Student: How does a small binder grip a site where aromatic rings lie among lysines and exposed backbone? Nonpolar surface needs covering, while polar groups need water or a partner. The target is septation protein SpoVG, from the Bacteroidota/Chlorobiota group.

Target sequence: MRVLNMKKFSGSNHLRAFFDVETTEEITIKGFKIADGKNGLFIAPPSDQDKNDKKKYWDKVKMPRELKEKLTTMALAEYEKLSG

Starting minibinder: GDEEEERPNFFDIFMEMIREARSKIRRKARTGKISRREAREFQSSLDSLERSADGGPDEDDFFELQRLYDRLQ

In silico complex, binder last:
Amino acid sequence: MRVLNMKKFSGSNHLRAFFDVETTEEITIKGFKIADGKNGLFIAPPSDQDKNDKKKYWDKVKMPRELKEKLTTMALAEYEKLSG
Amino acid sequence: GDEEEERPNFFDIFMEMIREARSKIRRKARTGKISRREAREFQSSLDSLERSADGGPDEDDFFELQRLYDRLQ
Repeated sequence: MRVLNMKKFSGSNHLRAFFDVETTEEITIKGFKIADGKNGLFIAPPSDQDKNDKKKYWDKVKMPRELKEKLTTMALAEYEKLSG
Repeated sequence: GDEEEERPNFFDIFMEMIREARSKIRRKARTGKISRREAREFQSSLDSLERSADGGPDEDDFFELQRLYDRLQ
């Protein structure tokens, strides 16, 4: 699994970057985000906004907690290189 | 279930940026920094972008909005 195409976003204090993930099966999943939340930076998977409630999102990708934690570490490391 | 309480509302972020851009366009036109024609062109570009983001803004929508933001600086 690897992080690709990290692009810094500077239009918001809350949305910090977009990136893609290539799985070990060589599937590229586009549209992961780095966001700044209450407890610091975290990743958000690609999602669809709920048609009836703009406050709700439906994740397009589900990951076990351990895999999400690994990806978060990798993505934040890549992000820090750009901010450098 | 997903725990989304810490996740920013990305639609709200997008619309806040749209709203700020529109306000900045009006200020620049009022103070003569851009012409009224240029102001209408910027507003039209924002209208098109808002329509493109119907159903939820994606990465391309956010970066297009960022490009417009940079032109307004």

Tutor: All structures and outcomes here are computed, not measured, and real binding may differ.

Student: The first candidate combines Glu6Asp, Phe11Tyr and Phe62Leu. On the target, Glu6 grazes Phe42, Phe11 contacts Gln49, Lys54 and Tyr57, and Phe62 covers Phe9, Leu15 and Phe18. What's the binding outcome?

Tutor: A predicted improvement, making this the running best. The pose shifts. Asp6 hydrogen-bonds to the target's Lys38 backbone, Tyr11 lies against its Lys54 and Lys55, and Leu62 keeps only Phe9. No single substitution can take the credit.

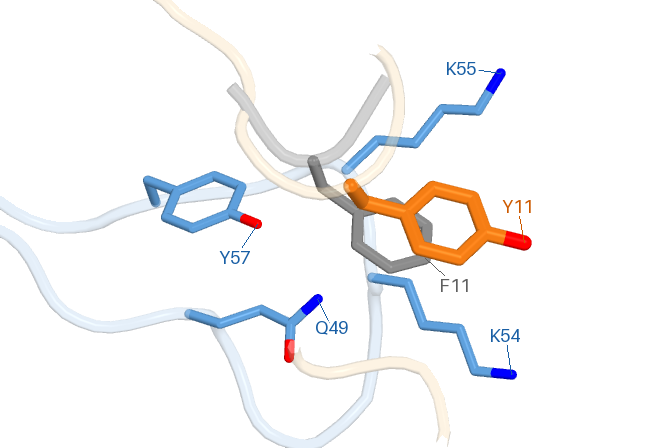
Phe11Tyr near target Gln49, Lys54, Lys55 and Tyr57, with the old side chain gray, the new orange and target residues blue. In every panel, a dashed line is a polar contact in that particular model; only those that persist from model to model count as bonds in the text.

Student: Are Gly1Asn, Asp12Leu and Gly55His together likely to make the binder stickier? Gly1 brushes target Asn39 and Phe42, Asp12 salt-bridges target Lys55, and Gly55's backbone hydrogen-bonds to target Gln49.

Tutor: No, it is predicted to be less sticky. Asn1 has no lasting contact, Leu12 cannot form the salt bridge, and the Gln49 bond passes to binder Gly56. The cause could lie with any of the three.

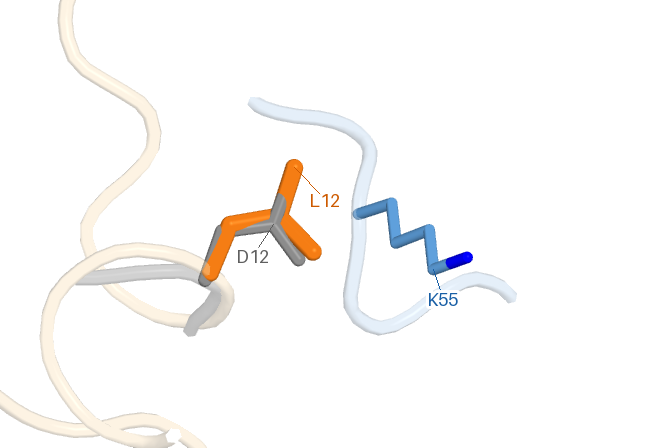
Asp12Leu beside target Lys55.

Student: I'm thinking about Tyr69His, in the binder's third helix, where the tyrosine has no steady target contact. Worth it?

Tutor: Probably, yes. A gain is predicted, and it joins the running best. His69 also stays clear of the target, so contacts don't explain this.

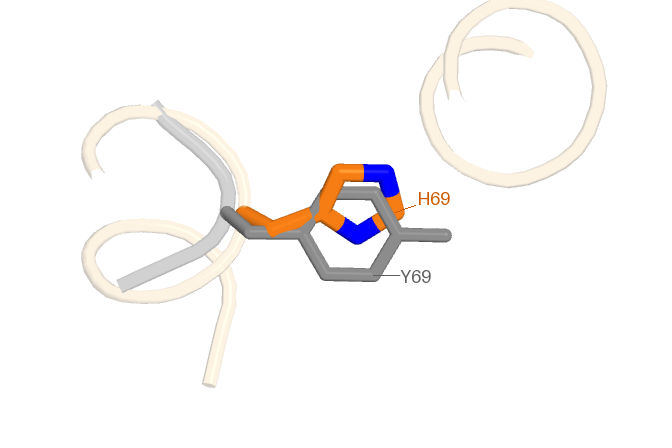
Tyr69His, with no target residue close enough to draw.

Student: Phe10, in the binder's first helix, rests on target Phe18, Lys33 and Tyr57. True or false: Phe10Pro binds less tightly than the running best.

Tutor: False; predicted binding is roughly equal, so Phe10 stays. Pro10 keeps only Tyr57, but binder Arg7 and Tyr11 gain packing on target Pro45 and Tyr57, which may compensate.

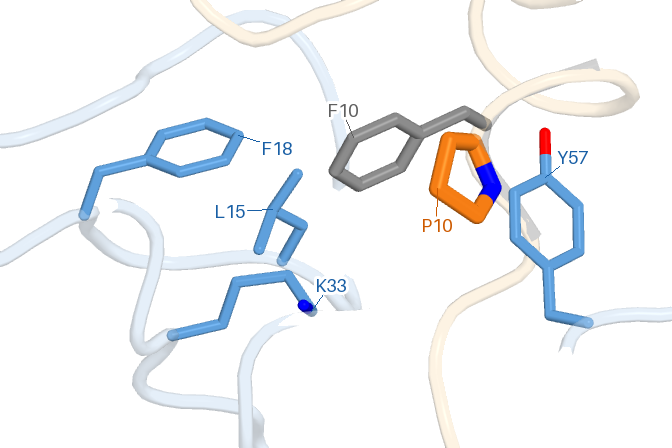
Phe10Pro among target Leu15, Phe18, Lys33 and Tyr57.

Student: What does Gly55His do alone, at the loop glycine bonded to target Gln49?

Tutor: It reduces predicted binding. His55 hardly reaches Gln49, though binder Gly56 picks up the bond. Glycine may allow a backbone shape that histidine resists.

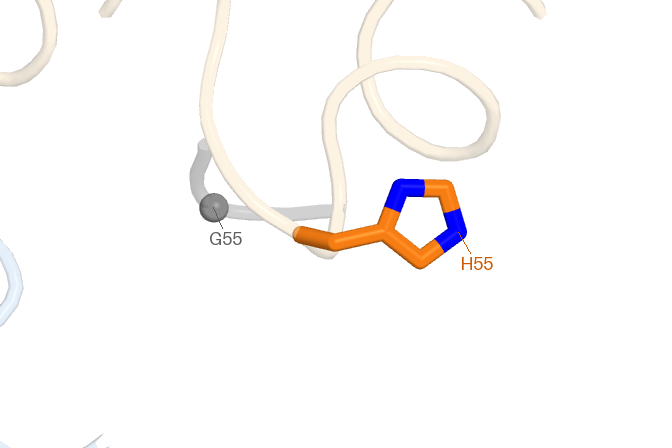
Gly55His, with the old binder overlaid on the new pose and no target residue near enough to draw.

Student: Would Leu62Met, Gln66Ser and Leu68Ile make it stickier? Leu62 touches target Phe9, Gln66 touches Phe9 and hydrogen-bonds to target Ser10, and Leu68 has no stable partner.

Tutor: No, far less sticky in the prediction. The pose moves, Met62 adds target Phe18, and Ile68 remains unengaged. Ser66 loses the Ser10 bonds, a plausible but unisolated cause.

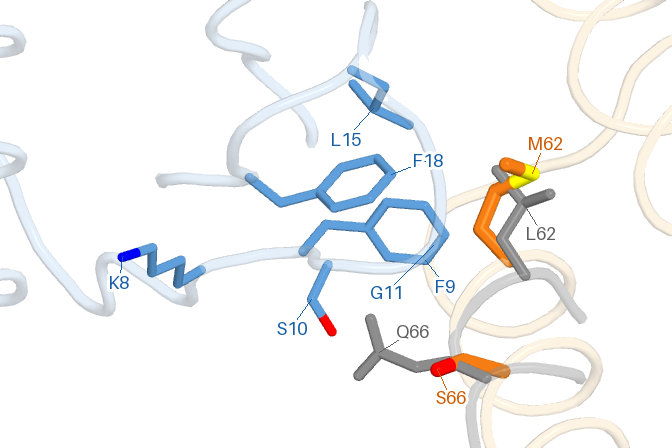
Leu62Met and Gln66Ser near target Phe9, Ser10, Leu15 and Phe18.

Student: Is combining Asn9Ser, Glu59Pro and Gln66Ser worthwhile? Asn9 touches target Tyr57 and bonds to the target's Lys55 backbone, Glu59 pairs with target Lys7 and touches Phe18, and Gln66 holds target Ser10.

Tutor: Probably not; predicted binding falls steeply. No reliable pose emerges, so there are no new contacts to interpret.

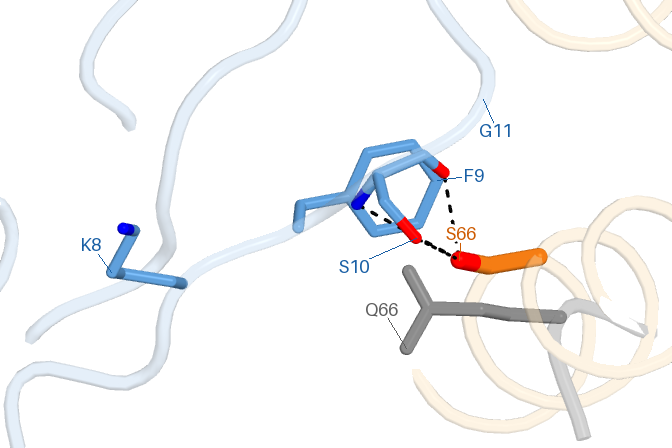
Gln66Ser with target Lys8, Phe9, Ser10 and Gly11.

Student: True or false: Asp12Leu alone, at the salt bridge to target Lys55, loosens binding.

Tutor: False; little change is expected, and Asp12 stays. Leu12 still lies against that lysine. Perhaps water already weakens the charge pair, leaving little to lose.

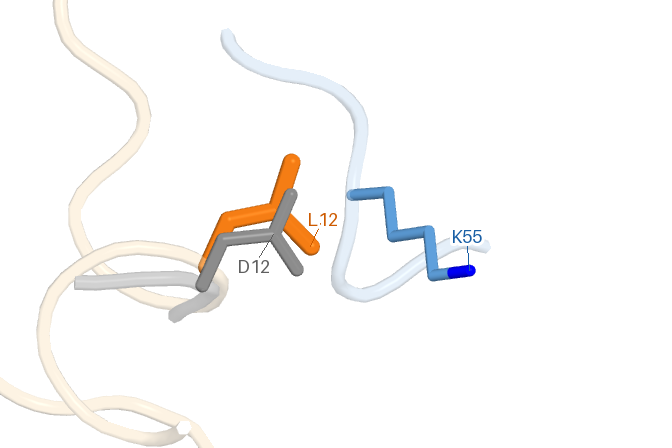
Asp12Leu and target Lys55.

Student: What comes of Asn9Val? This loop asparagine contacts target Lys55 and Tyr57, hydrogen-bonding to the former's backbone.

Tutor: A predicted improvement, carried into the running best. Val9 loses the bond but keeps both contacts. A nonpolar side chain probably suits the tyrosine ring and the lysine's carbon stem, and costs less to remove from water.

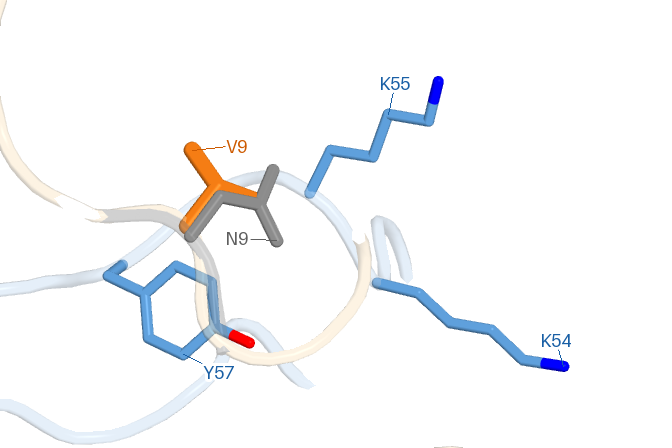
Asn9Val near target Lys54, Lys55 and Tyr57.

Student: Is Glu59Pro alone likely to add stickiness? The glutamate meets target Lys7 and Phe18.

Tutor: No, a large loss is predicted. Pro59 retains Phe18 but not the Lys7 salt bridge. Proline might also distort the third helix, so charge may be only part of it.

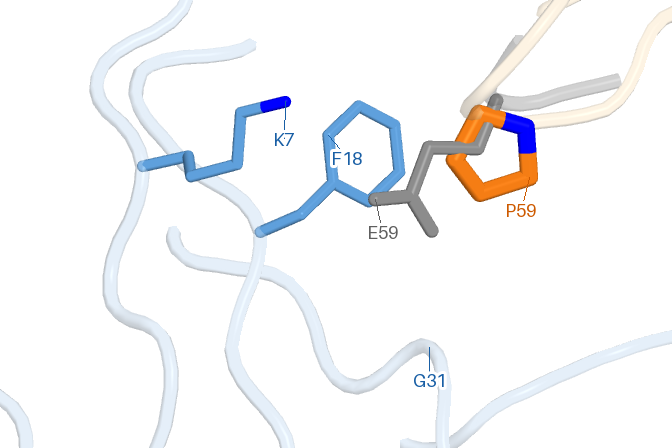
Glu59Pro near target Lys7, Phe18 and Gly31.

Student: Binder Arg7 pairs with target Asp59 but sits near the like charge of target Lys68. Is Arg7Tyr worth it?

Tutor: Probably not; binding is predicted to fall. Tyr7 settles on target Phe42, Ala44 and Pro45, but the Asp59 pairing disappears, as does binder Glu3's bridge to Lys68. The packing apparently cannot repay those losses.

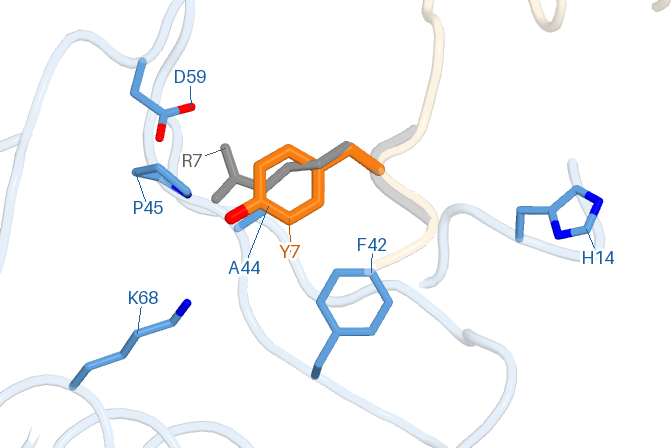
Arg7Tyr among target Phe42, Ala44, Pro45, Asp59 and Lys68.

Student: Leu62 now touches both target Phe9 and Phe18. True or false: Leu62Met binds less tightly.

Tutor: True, much less tightly by prediction. Met62 touches the same rings, so its own contacts don't explain it. Binder Ile13 loses target Phe9 and binder Glu59 nears the like-charged target Asp20, suggesting a disturbed fit.

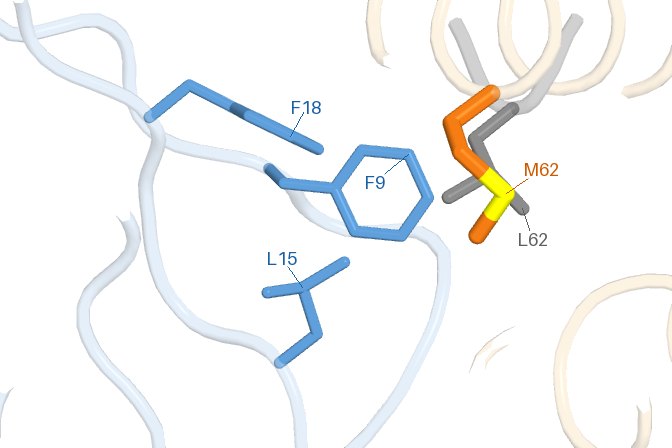
Leu62Met against target Phe9, Leu15 and Phe18.

Student: What's the outcome of Gln66Ser alone? The glutamine rests on target Phe9 and hydrogen-bonds to Ser10 and Gly11 in the same loop.

Tutor: A large predicted reduction. Ser66 only skims Phe9, and the bonds vanish. Serine is probably too short to reach that loop comfortably.

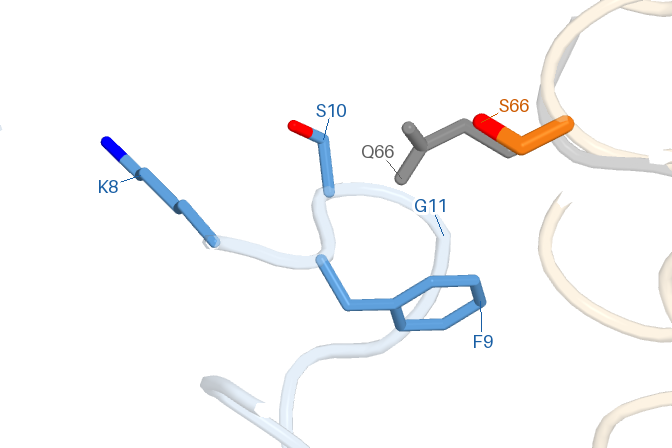
Gln66Ser facing target Lys8, Phe9, Ser10 and Gly11.

Student: Does Gly55His make the current running best stickier? The glycine still bonds to target Gln49.

Tutor: No, the prediction is less sticky. His55 again loses that bond, consistent with this loop preferring glycine.

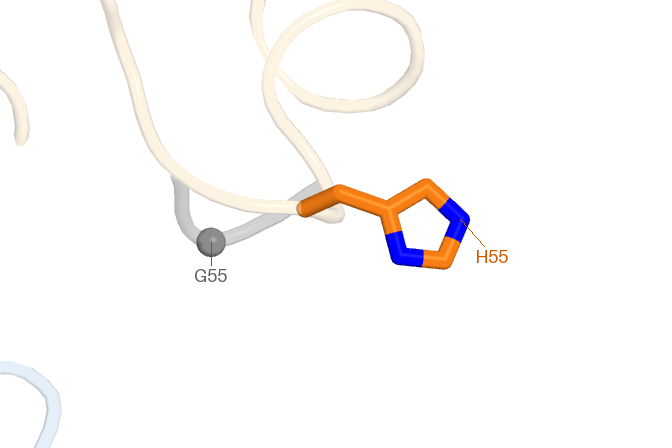
Gly55His, with the old binder superposed on the new pose and no target residue within drawing range.

Student: How about Val9Ser, Gly55His and Gln66Ser together? Their present target partners are Lys55 and Tyr57, Gln49, and Phe9 through Gly11, respectively.

Tutor: Probably not worth it; a sharp fall is expected. Ser9 keeps valine's partners, and His55 loses its bond. Ser66 does bond to target Ser10 here, though not Gly11, while contacts around binder Glu3 and Asp6 are lost. Perhaps serine reaches only at a cost elsewhere, but the effects are entangled.

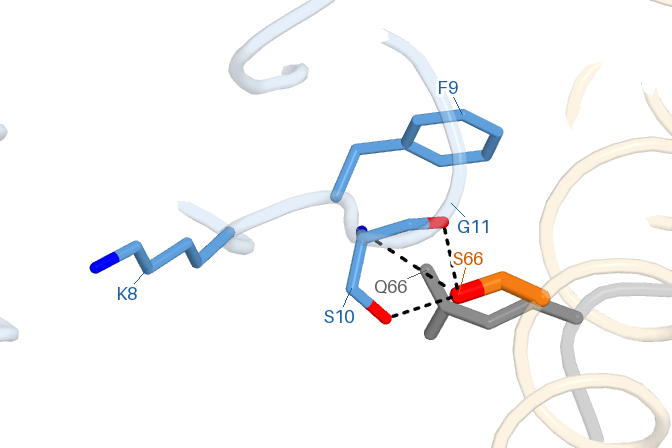
Gln66Ser alongside target Lys8, Phe9, Ser10 and Gly11.

Student: True or false: Leu62Gln, at the leucine on target Phe9 and Phe18, weakens binding.

Tutor: True, greatly, according to the prediction, which finds no trustworthy pose. Burying a polar amide against those rings is probably costly.

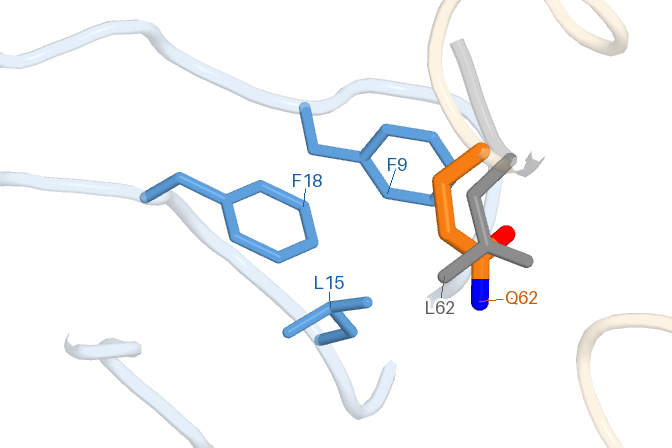
Leu62Gln with target Phe9, Leu15 and Phe18.

Student: What results from Glu3Asp, Asp6Trp and Gln66Thr? Glu3 meets target Phe42 and Lys68, Asp6 meets target His14, Gly37, Lys38 and Phe42, and Gln66 holds the target's Ser10 loop.

Tutor: A large predicted reduction, without a dependable pose. Shorter reach at binder positions 3 and 66, or bulk at 6, could be responsible.

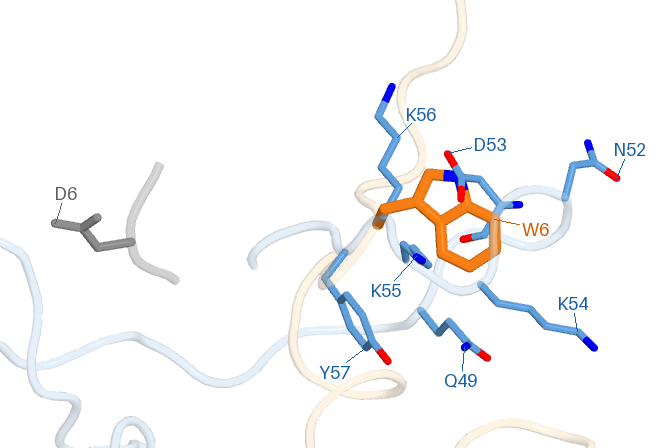
Asp6Trp, with the variant overlaid on the earlier pose, near target Gln49 and Asn52 through Tyr57.

Student: Is Phe10Trp likely to be stickier? The phenylalanine now contacts target Leu15, Phe18, Lys33 and Tyr57.

Tutor: No, it is expected to be far less sticky. Trp10 gains target Ala35 and Ala44 but loses Phe18, and binder Glu3 and Asp6 leave target Phe42. Since proline is tolerated, excess bulk seems the likely problem.

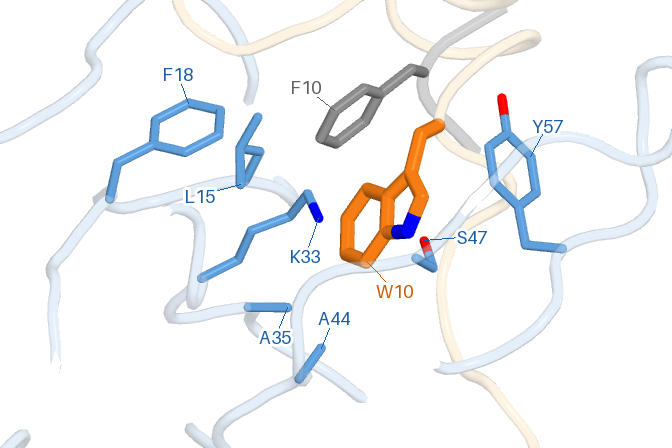
Phe10Trp among target Leu15, Phe18, Lys33, Ala35, Ala44 and Tyr57.

Student: Are Arg7Tyr, Val9Ser and Glu59Pro worthwhile together? Arg7 and Glu59 bridge to target Asp59 and Lys7, and Val9 touches target Lys55 and Tyr57.

Tutor: Probably not; predicted binding drops heavily. Tyr7 finds target Ala35, Phe42 and Ala44, and Ser9 keeps valine's partners, but both bridges go. This fits the separate losses predicted for Arg7Tyr and Glu59Pro.

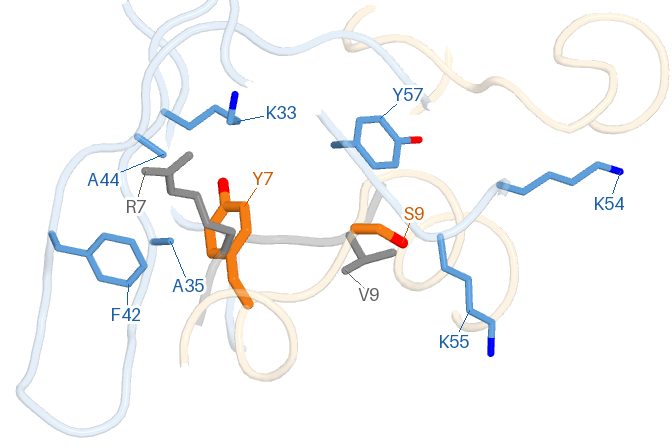
Arg7Tyr and Val9Ser near target Ala35, Phe42, Ala44, Lys55 and Tyr57.

Student: Which design comes out best overall?

Tutor: The one carrying Glu6Asp, Phe11Tyr, Phe62Leu, Tyr69His and Asn9Val. It is predicted to bind far better than the start, with a confidently modelled interface.

Final sequence: GDEEEDRPVFYDIFMEMIREARSKIRRKARTGKISRREAREFQSSLDSLERSADGGPDEDDLFELQRLHDRLQ

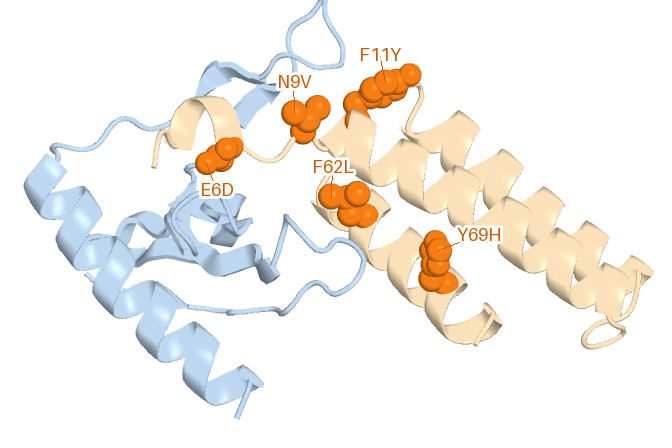
The final complex, with the target pale blue, the binder pale orange and side chains that differ from the start as orange spheres.

Student: So what does this target want?

Tutor: On the binder's third helix, the predictions favor Leu62 against target Phe9 and Phe18, Gln66 reaching the target's Ser10 loop, and Glu59 opposite target Lys7. Toward the other end, they favor Arg7 paired with target Asp59, nonpolar Val9 against target Lys55 and Tyr57, and nothing bulkier than phenylalanine at binder position 10. They also favor the binder's Gly55 and His69, while its Asp12 salt bridge appears dispensable.

In the binder, they argue against methionine or glutamine at 62, serine at 66, proline at 59, tryptophan at 10, tyrosine at 7 and histidine at 55. Extra packing alone does not promise better predicted binding when the surrounding contacts suffer.